# Editing a minibinder against a DUF488 domain-containing protein

The target is a DUF488 domain-containing protein from a marine sediment metagenome.

Target sequence: MILEGYFAKINDYTEDELKLCVASSYPFFVKKGRMTHFPSLAPSEELLRGYKAGEVTWEQYTDKFTDEMRRWMSKQSLKWLKQRDKVGDMIRLLCYERADDRKCHRFLLLDILNSMEDE

Starting binder sequence: SEEEKRRIAKQIVRERGAKILQALLKEAKEVIEKMRKEGKSEEEIEEVKKFYEAMIEAILNQTNSILKKL

All structures and binding outcomes here are computational predictions, and none has been measured.

1. With tryptophan in place of the binder's Met55, in helix 2, the first variant is predicted to bind far worse than the starting design. Methionine rests against target Trp80, while the larger indole also reaches Phe38, Ser77 and Leu81. Binder Asn61, Gln62 and Ser65 all lose contacts, suggesting that the ring's bulk disturbs the rest of the helix. The starting design remains the incumbent, the best so far.

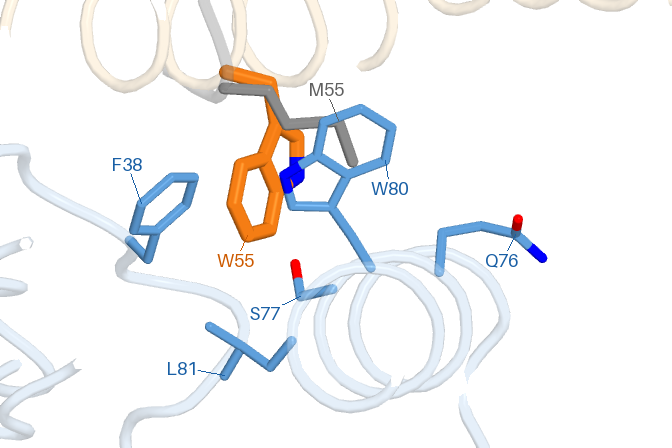
Tryptophan in place of binder Met55, with the old side chain gray, the new one orange, and target Phe38, Ser77, Trp80 and Leu81 blue. Here and below, any dashes link polar atoms that lie close in one sampled model; only those that persist from model to model count as bonds in the text.

2. Arginine in place of Gln62, in binder helix 2, is predicted to improve binding. Glutamine touches target Leu18 and hydrogen-bonds to Asp89 and the Asp16 backbone. Arginine lies along Asp16, Glu17 and Leu18 and forms a salt bridge with Asp89. Its length and positive charge plausibly suit these acidic loops. Binder Asn61 also gains a hydrogen bond to the target's Met35 backbone. This variant becomes the incumbent.

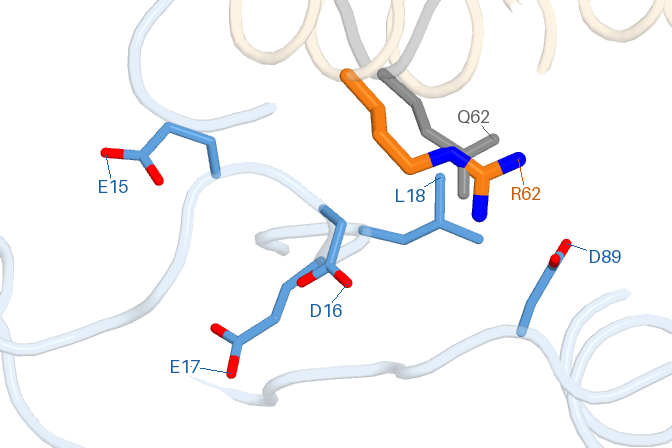
Arginine in place of binder Gln62, with target Asp16, Glu17, Leu18 and Asp89.

3. Histidine in place of Ala54, in binder helix 2, gives a variant predicted to bind better. Alanine reaches only target Phe38, whereas the imidazole ring covers Pro39 as well. That coverage may help, as may new contacts from binder Arg16 to target Asp16 and from binder Ile66 to target Glu15. The incumbent now carries His54 and Arg62.

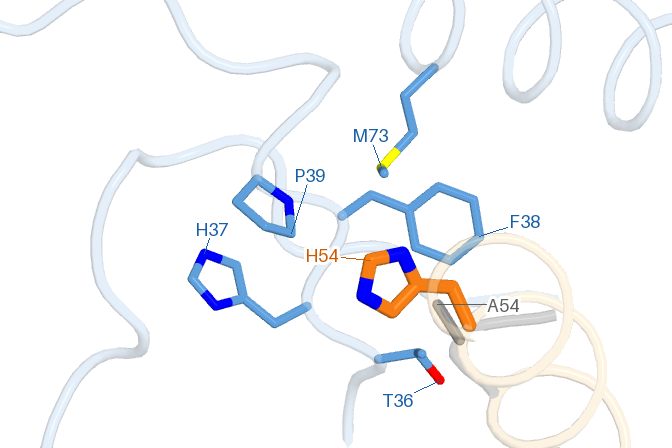
Histidine in place of binder Ala54, with target Phe38 and Pro39.

4. Tryptophan in place of binder Met55, tried on this newer incumbent, is predicted to impair binding severely. Here methionine touches target Phe38 and Trp80, and tryptophan adds Leu81 and Arg84. However, binder Ile59 leaves Trp80 and binder Arg16 loses its salt bridge to target Asp16. Again the indole seems to gain contacts at its neighbors' expense, and Met55 stays.

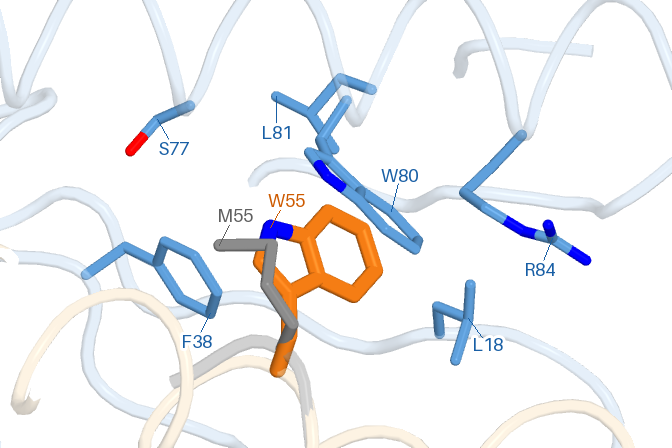
Tryptophan in place of binder Met55, with target Phe38, Trp80, Leu81 and Arg84.

5. This variant combines phenylalanine in place of Leu24, in binder helix 1, with isoleucine in place of Glu47, in helix 2, and is predicted to bind much worse. In the incumbent, Leu24 meets target Trp80 and Glu47 meets Met73. The variant cannot be placed reliably on the target, so its contacts are unknown and this result alone cannot assign blame. Both edits are dropped.

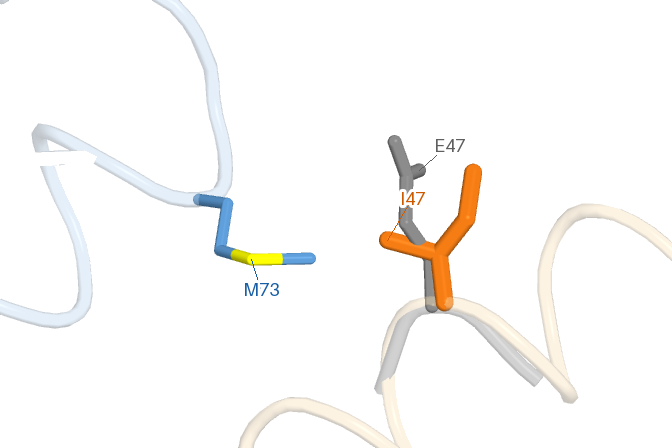
Isoleucine in place of binder Glu47 near target Met73, with the variant laid onto the earlier design's pose.

6. Phenylalanine in place of binder His54 leaves predicted binding about the same. Both rings lie against target Phe38 and Pro39, so histidine's polar nitrogens appear unnecessary for this contact, and a more hydrophobic ring brings no evident advantage. The incumbent keeps His54.

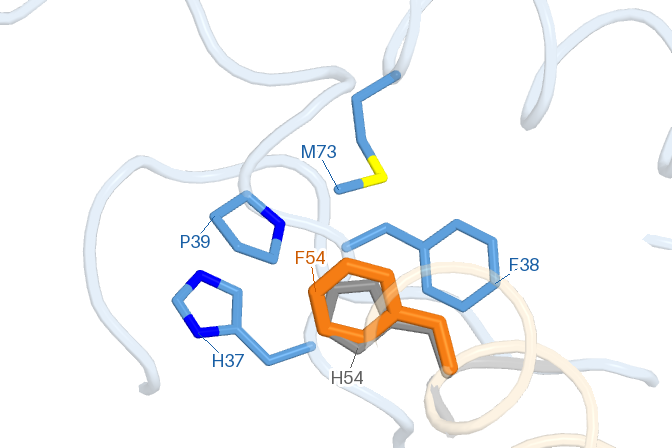
Phenylalanine in place of binder His54, with target Phe38 and Pro39.

7. With tyrosine in place of binder Arg62, the design is predicted to bind far worse. Arginine here forms salt bridges with target Asp16 and Asp89. Tyrosine still touches Glu17 and Leu18 and hydrogen-bonds to Asp89, but leaves Asp16. Elsewhere, binder His54 comes off target Phe38, and binder Arg16 and Asn61 lose polar contacts. Accommodating the hydroxyl may shift the binder, so lost charge need not be the cause. Arg62 is retained.

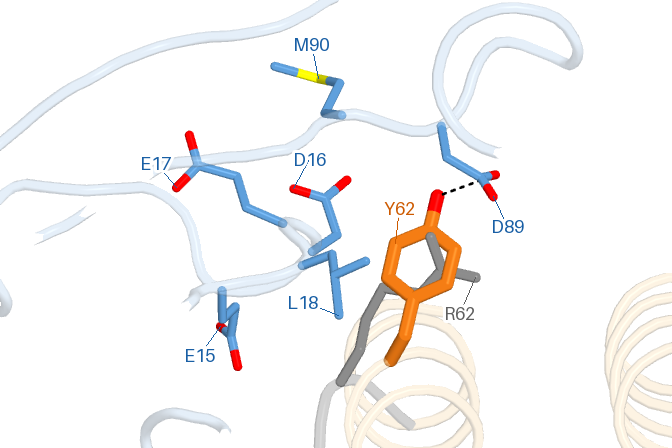
Tyrosine in place of binder Arg62, with target Asp16, Glu17, Leu18 and Asp89.

8. Glycine in place of Ala58, in binder helix 2, is predicted to impair binding greatly. Alanine's methyl group sits against target Thr36, and the variant has no dependable modelled pose. Glycine removes that methyl and tends to destabilize helices, either of which could account for the loss. The incumbent is unchanged.

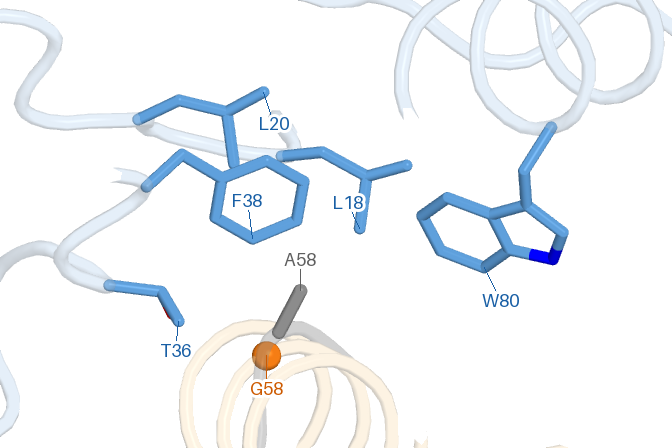
Glycine in place of binder Ala58 near target Thr36, Phe38 and Trp80, with the variant laid onto the earlier design's pose.

9. Asparagine in place of Lys69, at the end of binder helix 2, makes little difference to predicted binding. Lysine touches target Glu15 and forms a salt bridge with it, while asparagine keeps only the touch. The charge pair seems dispensable, as is common at an interface's edge, where water competes for charged groups. Lys69 stays.

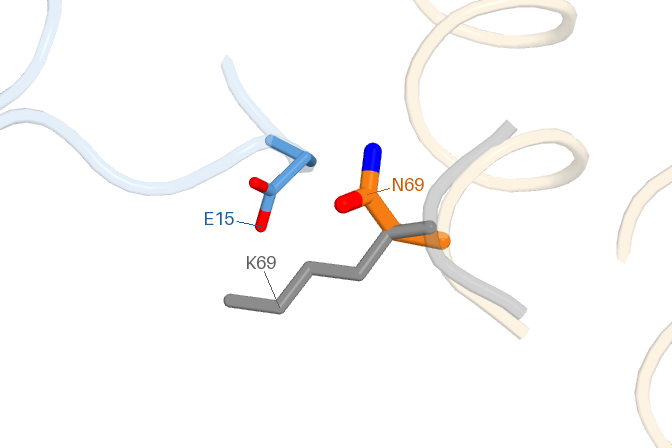
Asparagine in place of binder Lys69, with target Glu15.

10. Lysine in place of Arg16, in binder helix 1, together with leucine in place of Lys50, in helix 2, is predicted to bind about as well as the incumbent. Arginine's salt bridge to target Asp16 disappears, and Lys16 finds no lasting partner. Leu50 settles against target Met73, which Lys50 only grazes. The edits may offset each other or may each matter little. Neither is kept.

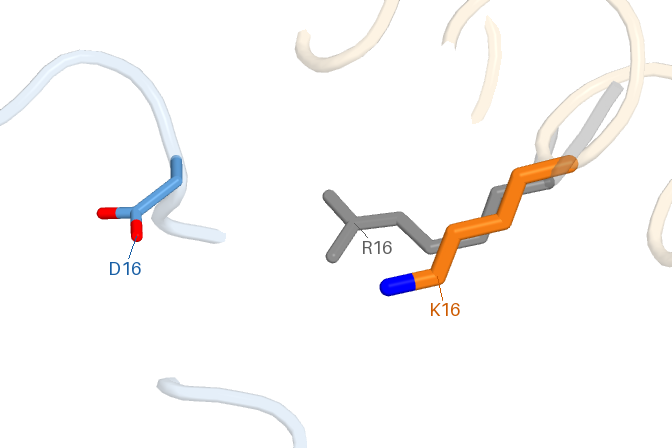
Lysine in place of binder Arg16, with target Asp16.

11. Threonine in place of binder Ala58 yields a variant predicted to bind much worse. No trustworthy pose shows what replaces alanine's contact with target Thr36. Threonine's branched side chain may crowd the site and, like glycine, it suits a helix less well. With both a smaller and a larger residue disfavored, the position appears to need alanine's close fit or its helical preference. Ala58 remains.

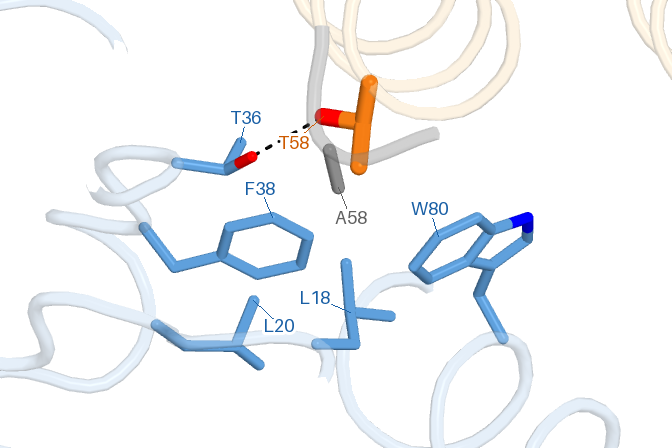
Threonine in place of binder Ala58, with target Leu18, Leu20, Thr36, Phe38 and Trp80.

12. Predicted binding is essentially unchanged by tryptophan in place of Lys68, near the end of binder helix 2. Lysine lies close to the like-charged target Lys31. Tryptophan removes that possible repulsion but makes no persistent target contact, suggesting that this position contributes little. The edit is not carried forward.

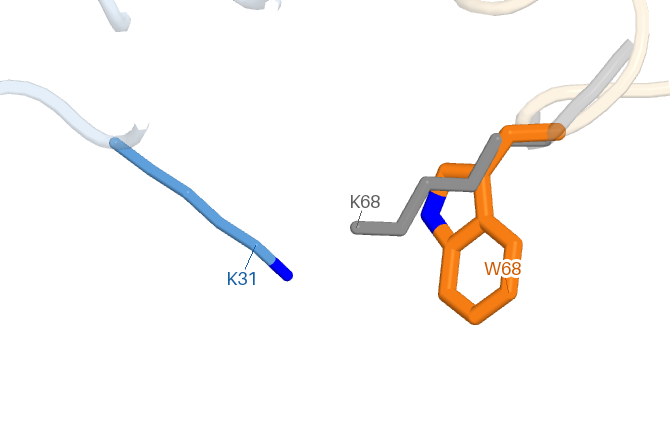
Tryptophan in place of binder Lys68, with target Lys31.

13. Phenylalanine in place of Met35, in binder helix 1, and leucine in place of Phe51, in helix 2, are together predicted to improve binding. Met35 has no stable target contact, whereas Phe35 reaches target Trp72. Leu51 keeps Phe51's contacts with Met73, Gln76 and Ser77 but trades Trp80 for Trp72. Binder Val31 also meets Trp72, and the Ala58 backbone hydrogen-bonds to target Thr36. Fuller burial of Trp72 is a plausible explanation, though neither edit can be credited alone. Both join the incumbent.

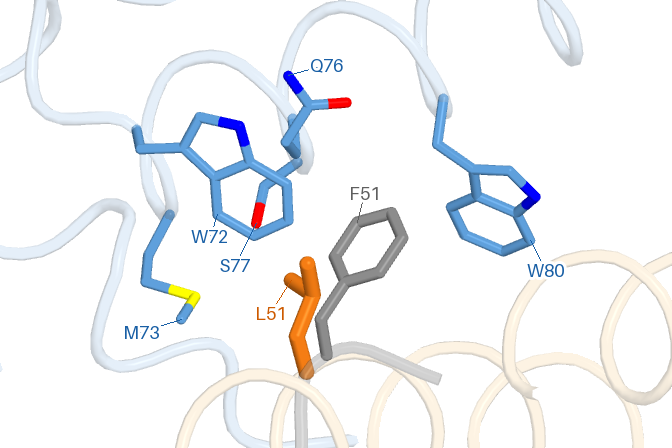
Leucine in place of binder Phe51, with target Trp72, Met73, Gln76, Ser77 and Trp80.

14. A variant with serine in place of binder His54 and phenylalanine in place of binder Arg62 is predicted to bind much like the new incumbent. Serine gives up target Pro39, keeps Phe38 and hydrogen-bonds to the His37 backbone. Phenylalanine lies against Asp16, Glu17, Leu18 and Asp89 without arginine's salt bridge. The new contacts may compensate for the old, so a ring at position 54 is apparently not required here. The incumbent stands.

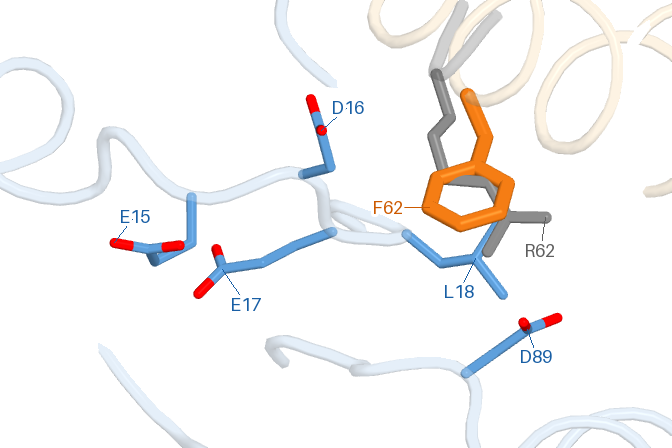
Phenylalanine in place of binder Arg62, with target Asp16, Glu17, Leu18 and Asp89.

15. Tyrosine in place of binder Phe35 is predicted to be roughly neutral for binding. Phenylalanine's nonpolar contact with target Trp72 gives way to a hydrogen bond with the same residue. Binder Val31 leaves Trp72, while binder Ala58 gains contact with Trp80. These exchanges seem to balance, and Phe35 is kept.

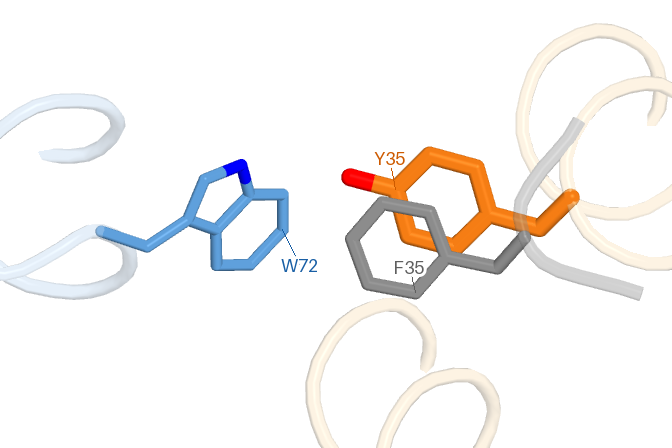
Tyrosine in place of binder Phe35, with target Trp72.

16. With lysine in place of binder Met55, predicted binding stays about level. Methionine leans on target Trp80, but lysine holds no consistent contact and the binder adopts a different pose. The contacts do not explain the unchanged outcome, and it does not show that a charge fits beside Trp80 in the original arrangement. The incumbent retains Met55.

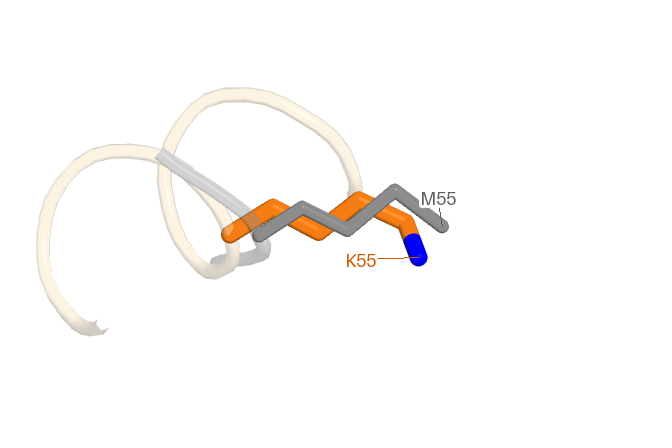
Lysine in place of binder Met55, with the old binder laid onto the new pose and no target residue close enough to draw.

17. Phenylalanine in place of binder Leu24, this time alone, is predicted to impair binding sharply. Leucine touches target Trp80. The ring keeps that contact and extends to Arg84, while binder Ile20 loses its own contact with Arg84. Crowding is a reasonable inference. This edit might also account for the outcome of variant 5, leaving the effect of Ile47 unknown. Leu24 stays.

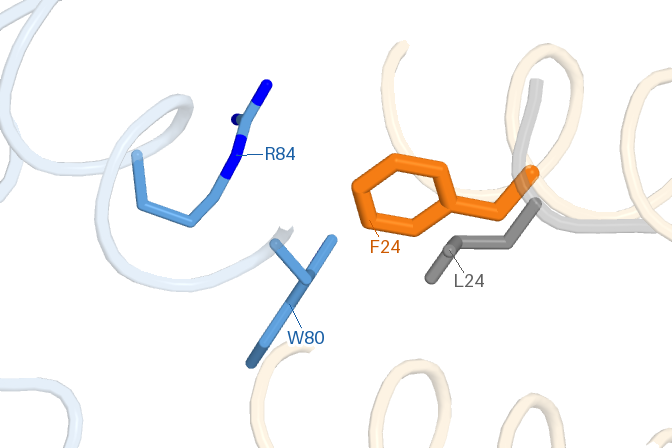
Phenylalanine in place of binder Leu24, with target Trp80 and Arg84.

18. On its own, phenylalanine in place of binder Arg62 is predicted to bind about as well as the incumbent. The ring covers target Asp16, Glu17, Leu18 and Asp89 but loses the salt bridge. Binder Ala58 and Asn61 lose hydrogen bonds, while binder Tyr52 and Met55 gain contacts with target Gln76. Positive charge at position 62 thus seems optional, and tyrosine's large penalty may stem from its hydroxyl, although it was tried on an earlier incumbent. Arg62 is kept.

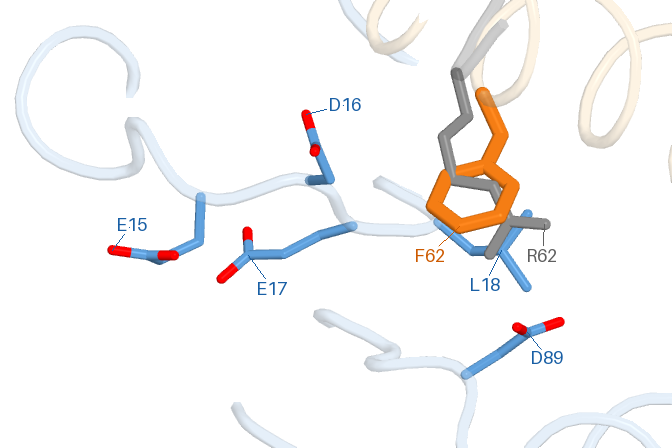
Phenylalanine in place of binder Arg62, with target Asp16, Glu17, Leu18 and Asp89.

The best design overall is variant 13, which carries Phe35, Leu51, His54 and Arg62. It is predicted to bind far better than the starting design, and its interface is modelled with confidence.

Final binder sequence: SEEEKRRIAKQIVRERGAKILQALLKEAKEVIEKFRKEGKSEEEIEEVKKLYEHMIEAILNRTNSILKKL

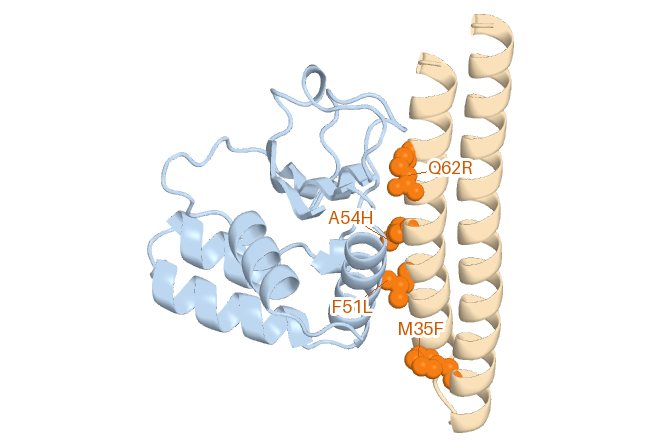
The whole final complex, with the target pale blue, the binder pale orange and the side chains that differ from the start as orange spheres.

Against this target, the predictions favor a binder whose helix 2 carries most of the interface, supported by helix 1. Around target Trp72 and Met73 they favor nonpolar coverage, with Phe35 and Leu51 as a pair alongside binder Val31 and Val48, and they tolerate tyrosine at position 35. Around target Trp80 they favor aliphatic side chains of moderate size, as in binder Leu24, Met55 and Ile59. Phenylalanine at 24 and tryptophan at 55 are best avoided, even though each touches more of the target.

Beside target Thr36, the predictions favor alanine at binder position 58 and strongly disfavor glycine and threonine. Nearby, binder Asn61 hydrogen-bonds to Thr36 and the target's Met35 backbone, though it was never edited. Against target Phe38, histidine at binder position 54 is preferred to alanine. Phenylalanine does about as well there, as does serine when paired with Phe62.

At binder position 62, facing target Asp16, Glu17, Leu18 and Asp89, the predictions favor arginine over glutamine, accept phenylalanine and strongly disfavor tyrosine. The edits tried at the binder's outlying Lys68 and Lys69 barely alter predicted binding, so the predictions favor attending first to side-chain size and fit along the central contacts.